The target is the G protein-coupled receptor LGR4, possibly a single domain of it: MYAKSLHNLQRLELADTNIGDKDLRHLANLPKLRTLILENTDITNGGLQHLVKLNNMESLSLKKTKVDNDALVYLRQFPRLEELHLKGTKITLETMYKIQEFAPRCKIKY

The starting binder is a nanobody, numbered sequentially along its chain: EVQLVESGGGTVQPGGSLRLSCEVSGTNFDITYMGWDRQAPGKQRELVATIVRDGFTIYADSVKGRFAISRDKDKNTVYLEMNNLKPEDTAVYYCDVWWRNTRTGRYDFSWGQGTQVTVSS

Backbone model:
Amino acid sequence: MYAKSLHNLQRLELADTNIGDKDLRHLANLPKLRTLILENTDITNGGLQHLVKLNNMESLSLKKTKVDNDALVYLRQFPRLEELHLKGTKITLETMYKIQEFAPRCKIKY
Amino acid sequence: EVQLVESGGGTVQPGGSLRLSCEVSGTNFDITYMGWDRQAPGKQRELVATIVRDGFTIYADSVKGRFAISRDKDKNTVYLEMNNLKPEDTAVYYCDVWWRNTRTGRYDFSWGQGTQVTVSS
């Protein structure tokens, strides 16, 4: 993983690491981030609040994380989101459809 | 099951202020967040402000510093203090809530009928 500058980083892959919610505090300093892969980490709903100011986010993978239906508040905050991966989370199908209503162009992988 | 009652809209001149309120009532509900969206004529609905159960607040960039969201826990009421209003703030403002039915465990999204805010140019 090459980062030329923290504020210019556009893609961050953290899958299969032991990171948790507090580690995500540092991502608020990455305003150009477009892709974030958090698959199979200890992230919960609380971690997502650190991400709400990342206005350039286009692709977010939460596969196999501990997020649940309470996460809807944070997931609707990404104006440019085009792809969202939710397989293996505690988010129910009904909640996935509600997220889709707020982001009709987003491709939700459930 | 919940009902939302909005109030406080109206017409003001640029630079003026309004306070919106929304009372949530009902039985067997547990609110996860409350907030305000708005929709101007011919435009898409947009998020304005959100307050999460733990007090965390989120604002759209266009209103940050001018609007303040707050909550009265005793009344399940959310407020939006709108200051230094601009013509581009003209819209129907909708109160919304994401809540869990404490009897069934199911989540639902509810929103009110909306209240008009008009900022005359």
């Amino acid at each position: 993983m090459y980062a030329k500058s923290l504020h210019n980083l556009q893609r961050l892959e953290l899958a299969d690491t032991n990171i948790g919610d507090k580690d995500l505090r540092h991502l608020a300093n990455l305003p150009k981030l477009r892709t974030l892969i958090l698959e199979n980490t200890d992230i919960t709903n609380g971690g997502l609040q650190h991400l709400v100011k990342l206005n350039n986010m286009e692709s977010l993978s939460l596969k196999k994380t501990k997020v649940d239906n309470d996460a809807l508040v944070y997931l609707r905050q990404f104006p440019r989101l085009e792809e969202l991966h939710l397989k293996g989370t505690k988010i129910t199908l009904e909640t996935m459809y509600k997220i889709q209503e707020f982001a009709p162009r987003c491709k939700i992988k459930y | 099951e919940v009902q939302l009652v909005e109030s406080g809209g109206g017409t003001v001149q640029p630079g003026g202020s309004l306070r919106l309120s929304c009372e949530v009532s009902g039985t067997n509900f547990d609110i996860t967040y409350m907030g305000w969206d708005r929709q101007a004529p011919g435009k898409q609905r947009e998020l304005v402000a959100t307050i999460v159960r733990d007090g965390f607040t989120i604002y759209a960039d266009s209103v940050k510093g001018r609007f303040a969201i707050s909550r009265d826990k005793d009344k399940n009421t959310v407020y939006l203090e709108m200051n230094n209003l601009k013509p581009e703030d003209t819209a129907v403002y909708y109160c919304d809530v994401w809540w869990r039915n404490t009897r069934t465990g199911r989540y639902d999204f509810s929103w009110g009928q909306g209240t008009q805010v008009t900022v005359s140019s």

All structures and binding outcomes here are computed predictions, not measurements.

What happens on changing the binder's tryptophan 98 to tyrosine, in CDR3? The modelled interaction gets much weaker, with no reliable pose. Trp98 packs against the target's Leu72, Thr95 and Lys98 and hydrogen-bonds to the backbone of Asn69. A smaller ring probably cannot span all these partners.

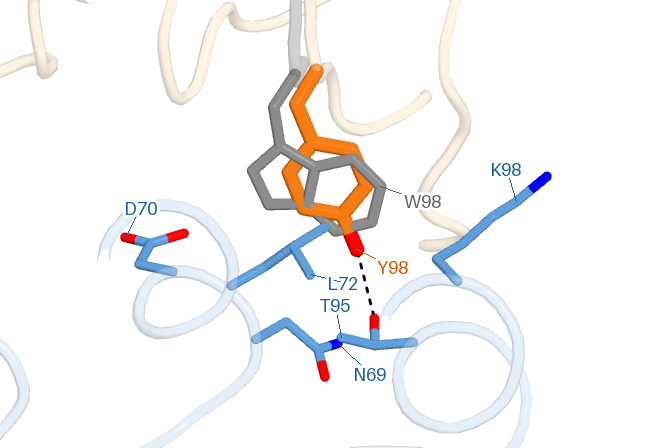
Tryptophan 98 to tyrosine near the target's Asn69, Leu72, Thr95 and Lys98, with the old side chain gray, the new one orange and target residues blue. These views use one predicted model apiece and draw its polar contacts as dashes; the text counts only contacts that most of the models share.

Suppose tryptophan 98 to tyrosine comes with phenylalanine 56 to tyrosine, in CDR2? Again the modelled interaction is far weaker and the pose uncertain. Phe56 ordinarily rests on the target's Gln49 and Val52, but the change at 98 is damaging enough alone to obscure its role.

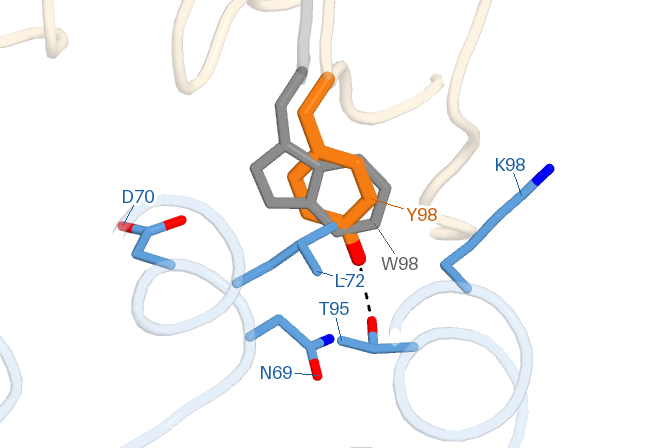
Tryptophan 98 to tyrosine beside the target's Asn69, Leu72, Thr95 and Lys98.

How does the binder fare with valine 52 to phenylalanine and tyrosine 107 to threonine? The modelled interaction weakens sharply, leaving no dependable pose. In CDR2, the binder's Val52 lies against the target's Val73. In CDR3, Tyr107 covers the target's Asn69 and Asp70 and hydrogen-bonds to the latter. Crowding at 52, lost reach at 107 or both could be responsible.

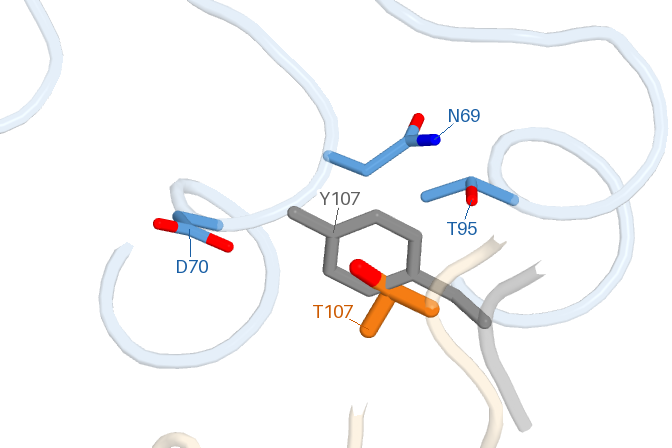
Tyrosine 107 to threonine, laid onto the incumbent's pose, near the target's Asn69, Asp70 and Thr95.

What about tyrosine 33 to aspartate, in CDR1, with phenylalanine 56 to methionine? This design has a much weaker modelled interaction and no trustworthy placement. Tyr33 packs on the target's Leu72 and Val73 and hydrogen-bonds to Arg76. Aspartate might suit the arginine but is a poor partner for hydrophobic residues. Position 56 also loses its ring, so the blame cannot be assigned.

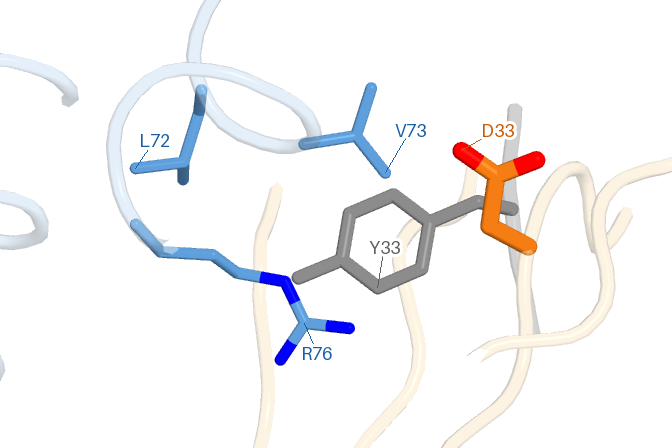
Tyrosine 33 to aspartate by the target's Leu72, Val73 and Arg76.

What follows from phenylalanine 109 to aspartate, in CDR3? The modelled interaction gets weaker. Packing on the target's Phe102 gives way to a salt bridge with its Lys98, and the binder's Arg53 pairs with the target's Asp70. These charge pairs apparently do not repay the lost aromatic contact.

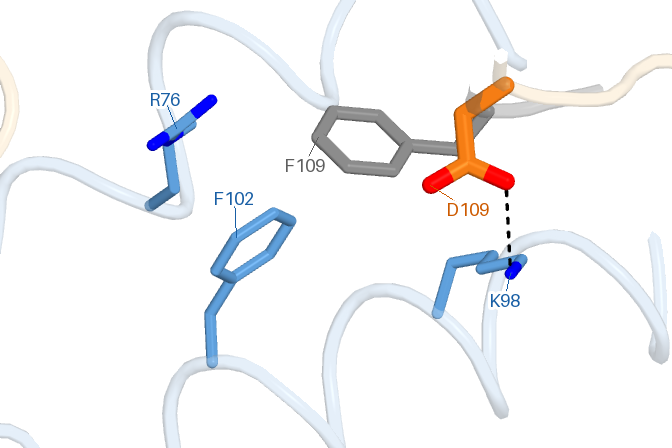
Phenylalanine 109 to aspartate among the target's Arg76, Lys98 and Phe102.

And tyrosine 107 to methionine? The result is a weaker modelled interaction. Methionine still lies against the target's Asn69, but both the packing and the hydrogen bond with Asp70 disappear, suggesting that tyrosine's hold on that aspartate matters.

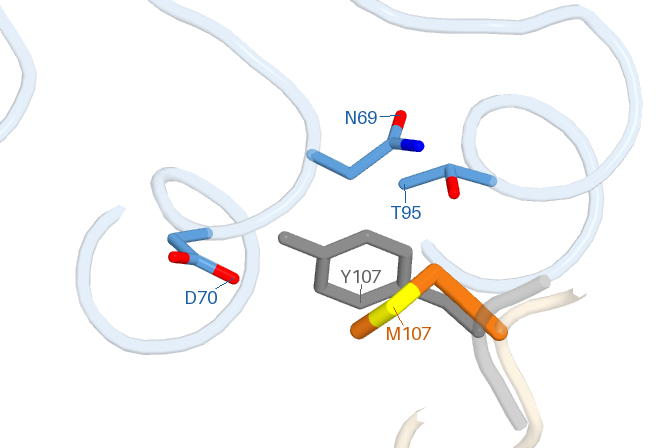
Tyrosine 107 to methionine near the target's Asn69, Asp70 and Thr95.

What does aspartate 96 to tryptophan do in CDR3? It weakens the modelled interaction. Asp96 only grazes the target's Arg76, whereas tryptophan packs on Val73. The binder's Tyr33 gains contact with Asp70 but loses Leu72 and its hydrogen bond to Arg76, and the binder's Val52 leaves Val73. The bulky ring seems to disturb useful neighbours.

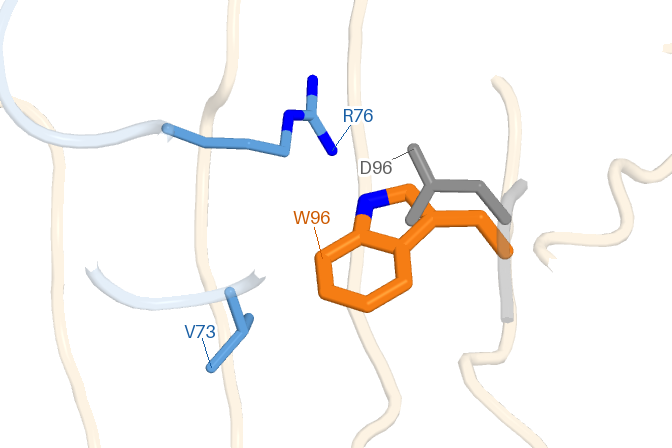
Aspartate 96 to tryptophan beside the target's Val73 and Arg76.

How does isoleucine 58 to arginine, in CDR2, combine with tyrosine 107 to phenylalanine? The modelled interaction becomes far weaker, and no pose is convincing. Ile58 packs on the target's Gln77, where arginine would bring length and charge. Phenylalanine lacks the hydroxyl with which Tyr107 can bond to the target's Asp70. Either could be costly.

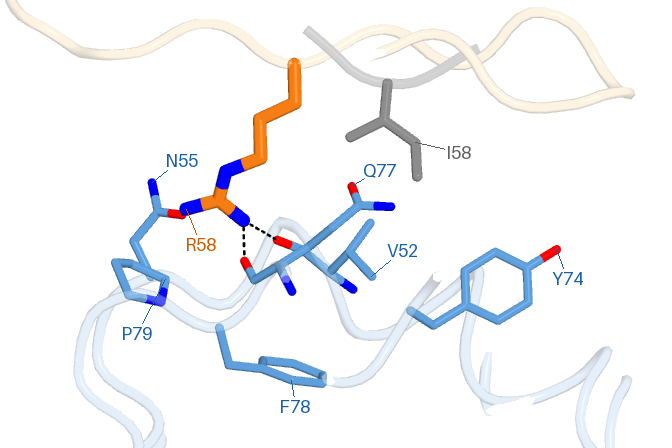
Isoleucine 58 to arginine near the target's Val52, Asn55, Tyr74 and Gln77.

What does phenylalanine 56 to tyrosine do alone? The modelled interaction gets much weaker. Tyrosine hydrogen-bonds to the backbone of the target's Gln49 and packs on Gln49 and Tyr74, but no longer on the target's Val52. That hydrophobic contact may matter, though the contacts do not explain so large a drop.

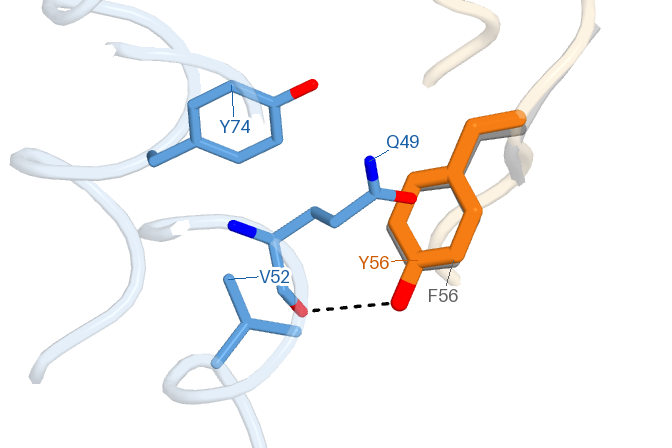
Phenylalanine 56 to tyrosine by the target's Gln49, Val52 and Tyr74.

Now consider threonine 32 to alanine, in CDR1, with aspartate 54 to asparagine, in CDR2: what happens? The modelled interaction gets stronger, and this design becomes the incumbent. Ala32, like threonine, only skims the target's Asp70, while Asn54 turns a faint contact with Gln49 into a hydrogen bond. The binder's Val52, Arg53 and Phe109 also gain contacts with the target's Tyr74, Asp70 and Lys98, respectively. Neither substitution can be credited separately.

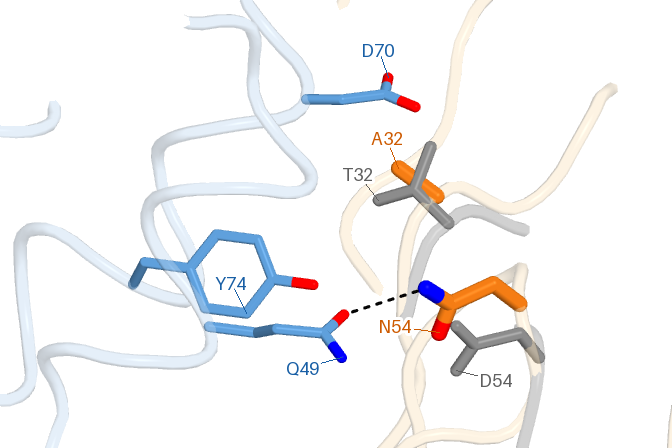
Aspartate 54 to asparagine and threonine 32 to alanine, with the target's Gln49, Asp70 and Tyr74.

What comes of threonine 50 to serine, in CDR2? A stronger modelled interaction makes this the new incumbent. Threonine brushes the target's Val73 and Gln77, and serine only Val73. Nearby, the binder's Ile58 takes over from its Val52 in packing on Val73, and Ala32 settles against the target's Asp70. Removing a methyl group may let the surrounding residues sit better.

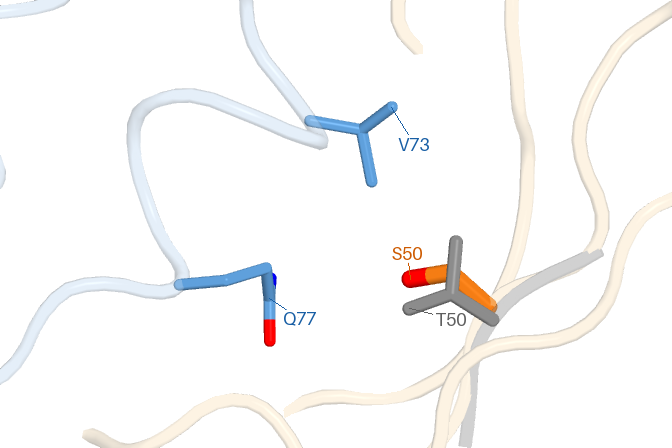
Threonine 50 to serine near the target's Val73 and Gln77.

How does this incumbent respond to tryptophan 98 to tyrosine with phenylalanine 109 to aspartate? Its modelled interaction weakens. Tyr98 keeps the target's Leu72 and hydrogen-bonds to Thr95, but loses Asn69 and Lys98. Asp109 trades the target's Phe102 for a salt bridge with Lys98. The binder's Arg45 reaches Phe102 and its Asp96 pairs with Arg76, while Tyr107 stops packing on Asp70. The gains seem not to cover the losses.

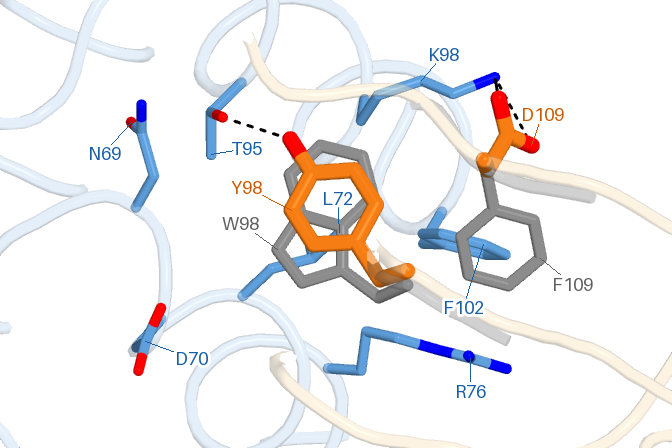
Tryptophan 98 to tyrosine and phenylalanine 109 to aspartate, with the target's Asn69, Leu72, Thr95, Lys98 and Phe102.

What is the effect of asparagine 54 to serine? The modelled interaction is essentially unchanged, and the incumbent stays. Serine loses the hydrogen bond to the target's Gln49 and finds no steady replacement. That bond therefore looks dispensable, and the earlier gain may owe more to removing aspartate's charge or to Ala32.

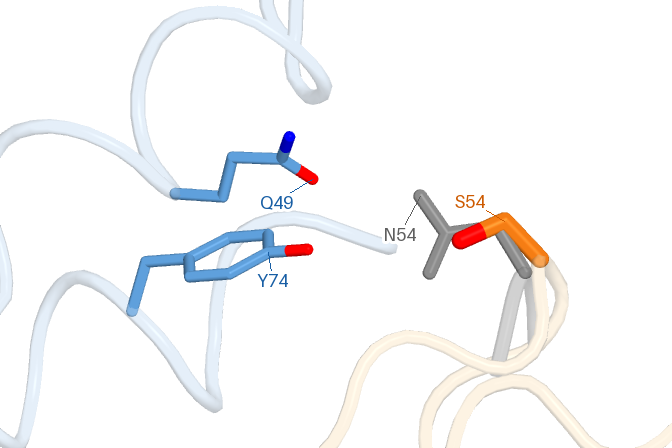
Asparagine 54 to serine beside the target's Gln49 and Tyr74.

What if aspartate 96 to tyrosine accompanies tryptophan 98 to tyrosine? The modelled interaction is much weaker, without a credible pose. Asp96 has only a marginal contact with the target's Arg76 to lose, whereas Trp98 links Asn69, Leu72, Thr95 and Lys98. Its earlier behaviour makes position 98 the likelier cause.

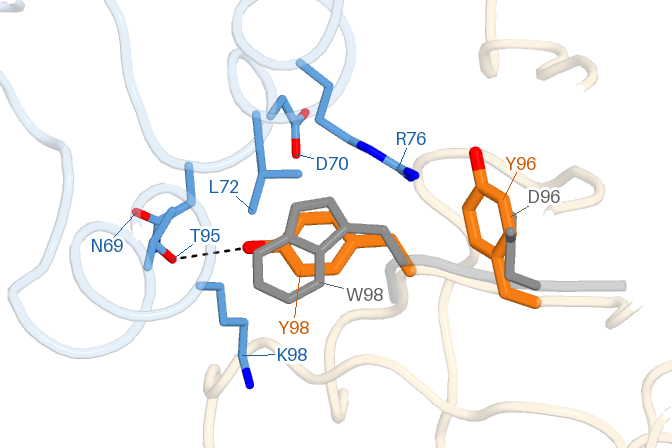
Tryptophan 98 to tyrosine and aspartate 96 to tyrosine, near the target's Asn69, Leu72, Arg76 and Lys98.

How does tyrosine 107 to aspartate turn out? The modelled interaction weakens greatly, and the binder has no secure placement. The ring that covers the target's Asn69 and Asp70 is gone, and a negative charge near Asp70 would probably be repelled, which could explain why this costs more than methionine.

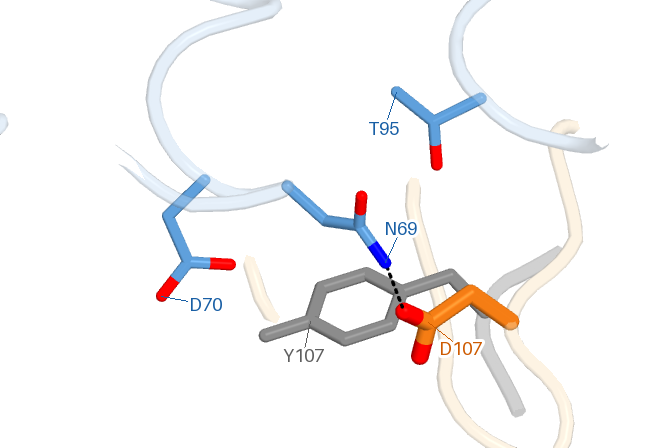
Tyrosine 107 to aspartate by the target's Asn69, Asp70 and Thr95.

What about serine 50 to methionine with asparagine 54 to valine? The outcome is a far weaker modelled interaction and an unresolved pose. Valine cannot hydrogen-bond to the target's Gln49, but serine at 54 lost that bond harmlessly. Crowding by Met50 near the target's Val73 is plausible, although valine's branched, nonpolar shape could also contribute.

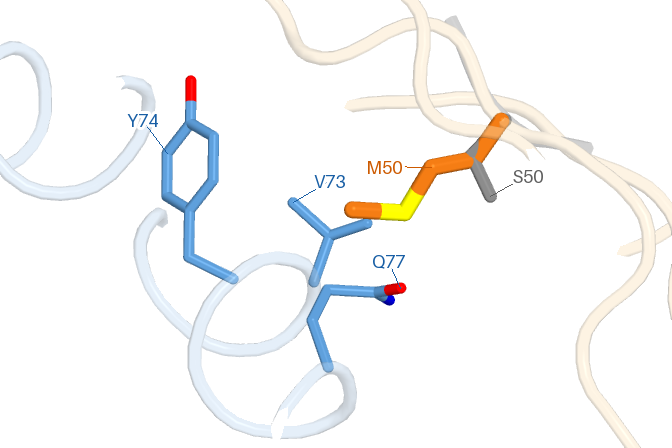
Serine 50 to methionine, laid onto the incumbent's pose, near the target's Val73, Tyr74 and Gln77.

What happens when aspartate 96 to tyrosine is paired with phenylalanine 109 to aspartate? The modelled interaction gets stronger, and the design replaces the incumbent. Asp109 keeps packing on the target's Lys98 and adds a salt bridge to it, while giving up Phe102. Tyr96 now packs on Phe102, in place of aspartate's faint contact with Arg76. Asp109 alone weakened the starting design's modelled interaction, so the substitutions may be complementary, one supplying the charge and the other restoring the ring.

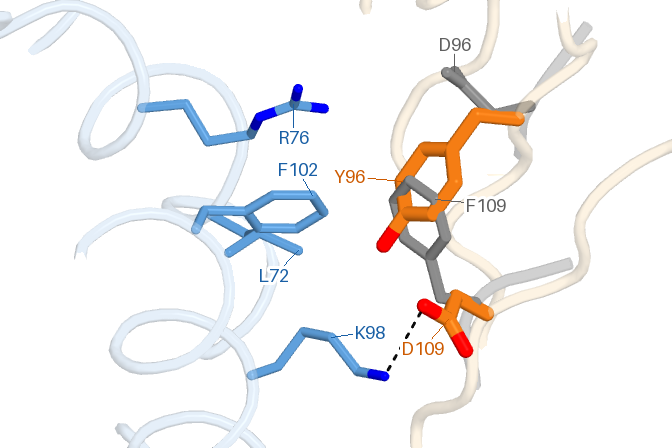
Phenylalanine 109 to aspartate and aspartate 96 to tyrosine, with the target's Arg76, Lys98 and Phe102.

Where do serine 50 to methionine and tryptophan 98 to lysine lead? The modelled interaction becomes much weaker, and the binder adopts a different pose. Met50 lands on the target's Phe102, away from Val73. The binder's Lys98 has none of tryptophan's contacts and merely skirts the target's Arg76, Gln77 and Pro79. A lost anchor, added bulk or both may displace the binder.

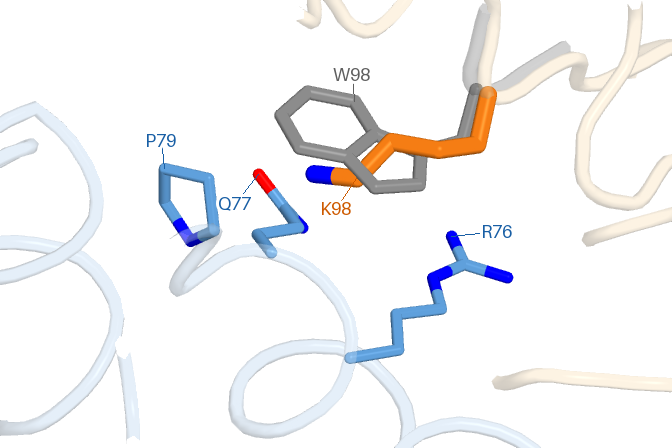
Tryptophan 98 to lysine, with the old binder laid onto the new pose, near the target's Arg76, Gln77 and Pro79.

What results from phenylalanine 56 to valine with aspartate 109 to serine? The modelled interaction gets weaker. Phe56 packs on the target's Gln49, Val52 and Tyr74, whereas valine hardly reaches Gln49 and Tyr74. Ser109 offers the target's Lys98 a hydrogen bond in place of a salt bridge. The binder's Asn54 and Ile58 also lose their contacts with Gln49 and Gln77, respectively. Both substitutions plausibly contribute.

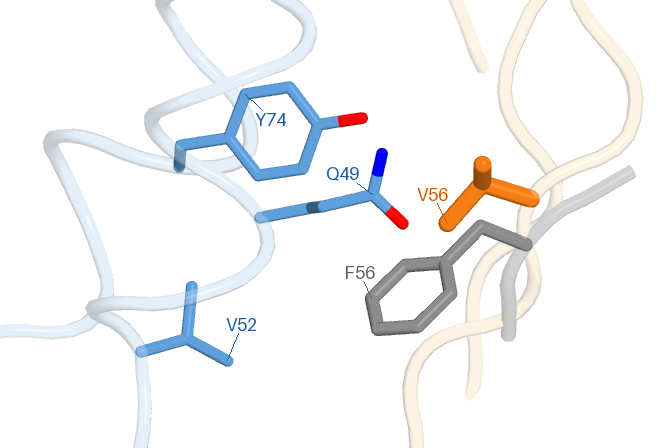
Phenylalanine 56 to valine beside the target's Gln49, Val52 and Tyr74.

The best design overall carries threonine 32 to alanine, threonine 50 to serine, aspartate 54 to asparagine, aspartate 96 to tyrosine and phenylalanine 109 to aspartate. Its interface is confidently predicted, and its modelled interaction is much stronger than the starting design's.

Its sequence is: EVQLVESGGGTVQPGGSLRLSCEVSGTNFDIAYMGWDRQAPGKQRELVASIVRNGFTIYADSVKGRFAISRDKDKNTVYLEMNNLKPEDTAVYYCYVWWRNTRTGRYDDSWGQGTQVTVSS

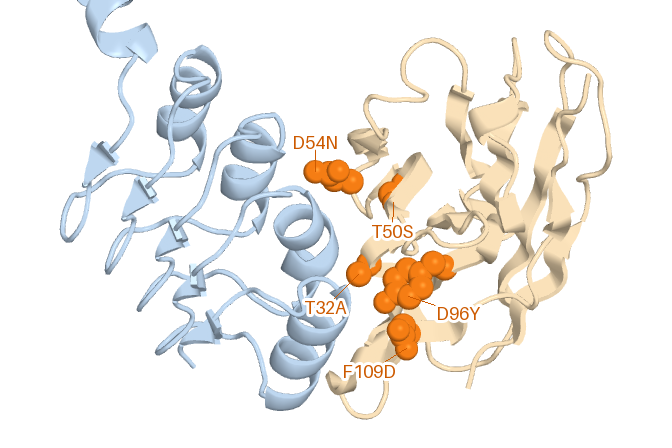
The final complex, with the target pale blue, the binder pale orange and side chains that differ from the start as orange spheres.

The predictions favor aromatic side chains against this largely helical surface. The binder's Trp98 spans the target's Asn69, Leu72, Thr95 and Lys98, Tyr107 holds Asn69 and Asp70, and Phe56 covers Gln49, Val52 and Tyr74. Tyr33 on Leu72, Val73 and Arg76, and Ile58 on Val73, Tyr74 and Gln77, also look worth keeping, though neither was changed alone.

Opposite charges complete the predicted interface, with the binder's Asp37, Arg53, Arg106 and Asp109 meeting the target's Arg76, Asp70, Glu94 and Lys98, respectively. Aspartate at 109 is favored when Tyr96 covers the target's Phe102. Small residues suit binder position 50 and perhaps 32, while 54 accepts asparagine or serine.

The predictions argue against replacing the rings at binder positions 56, 98 and 107, even with close relatives, and especially against a negative charge at 107. They also disfavor tryptophan at 96, probably bulk at 50, and giving up hydrophobic packing merely to gain a polar contact.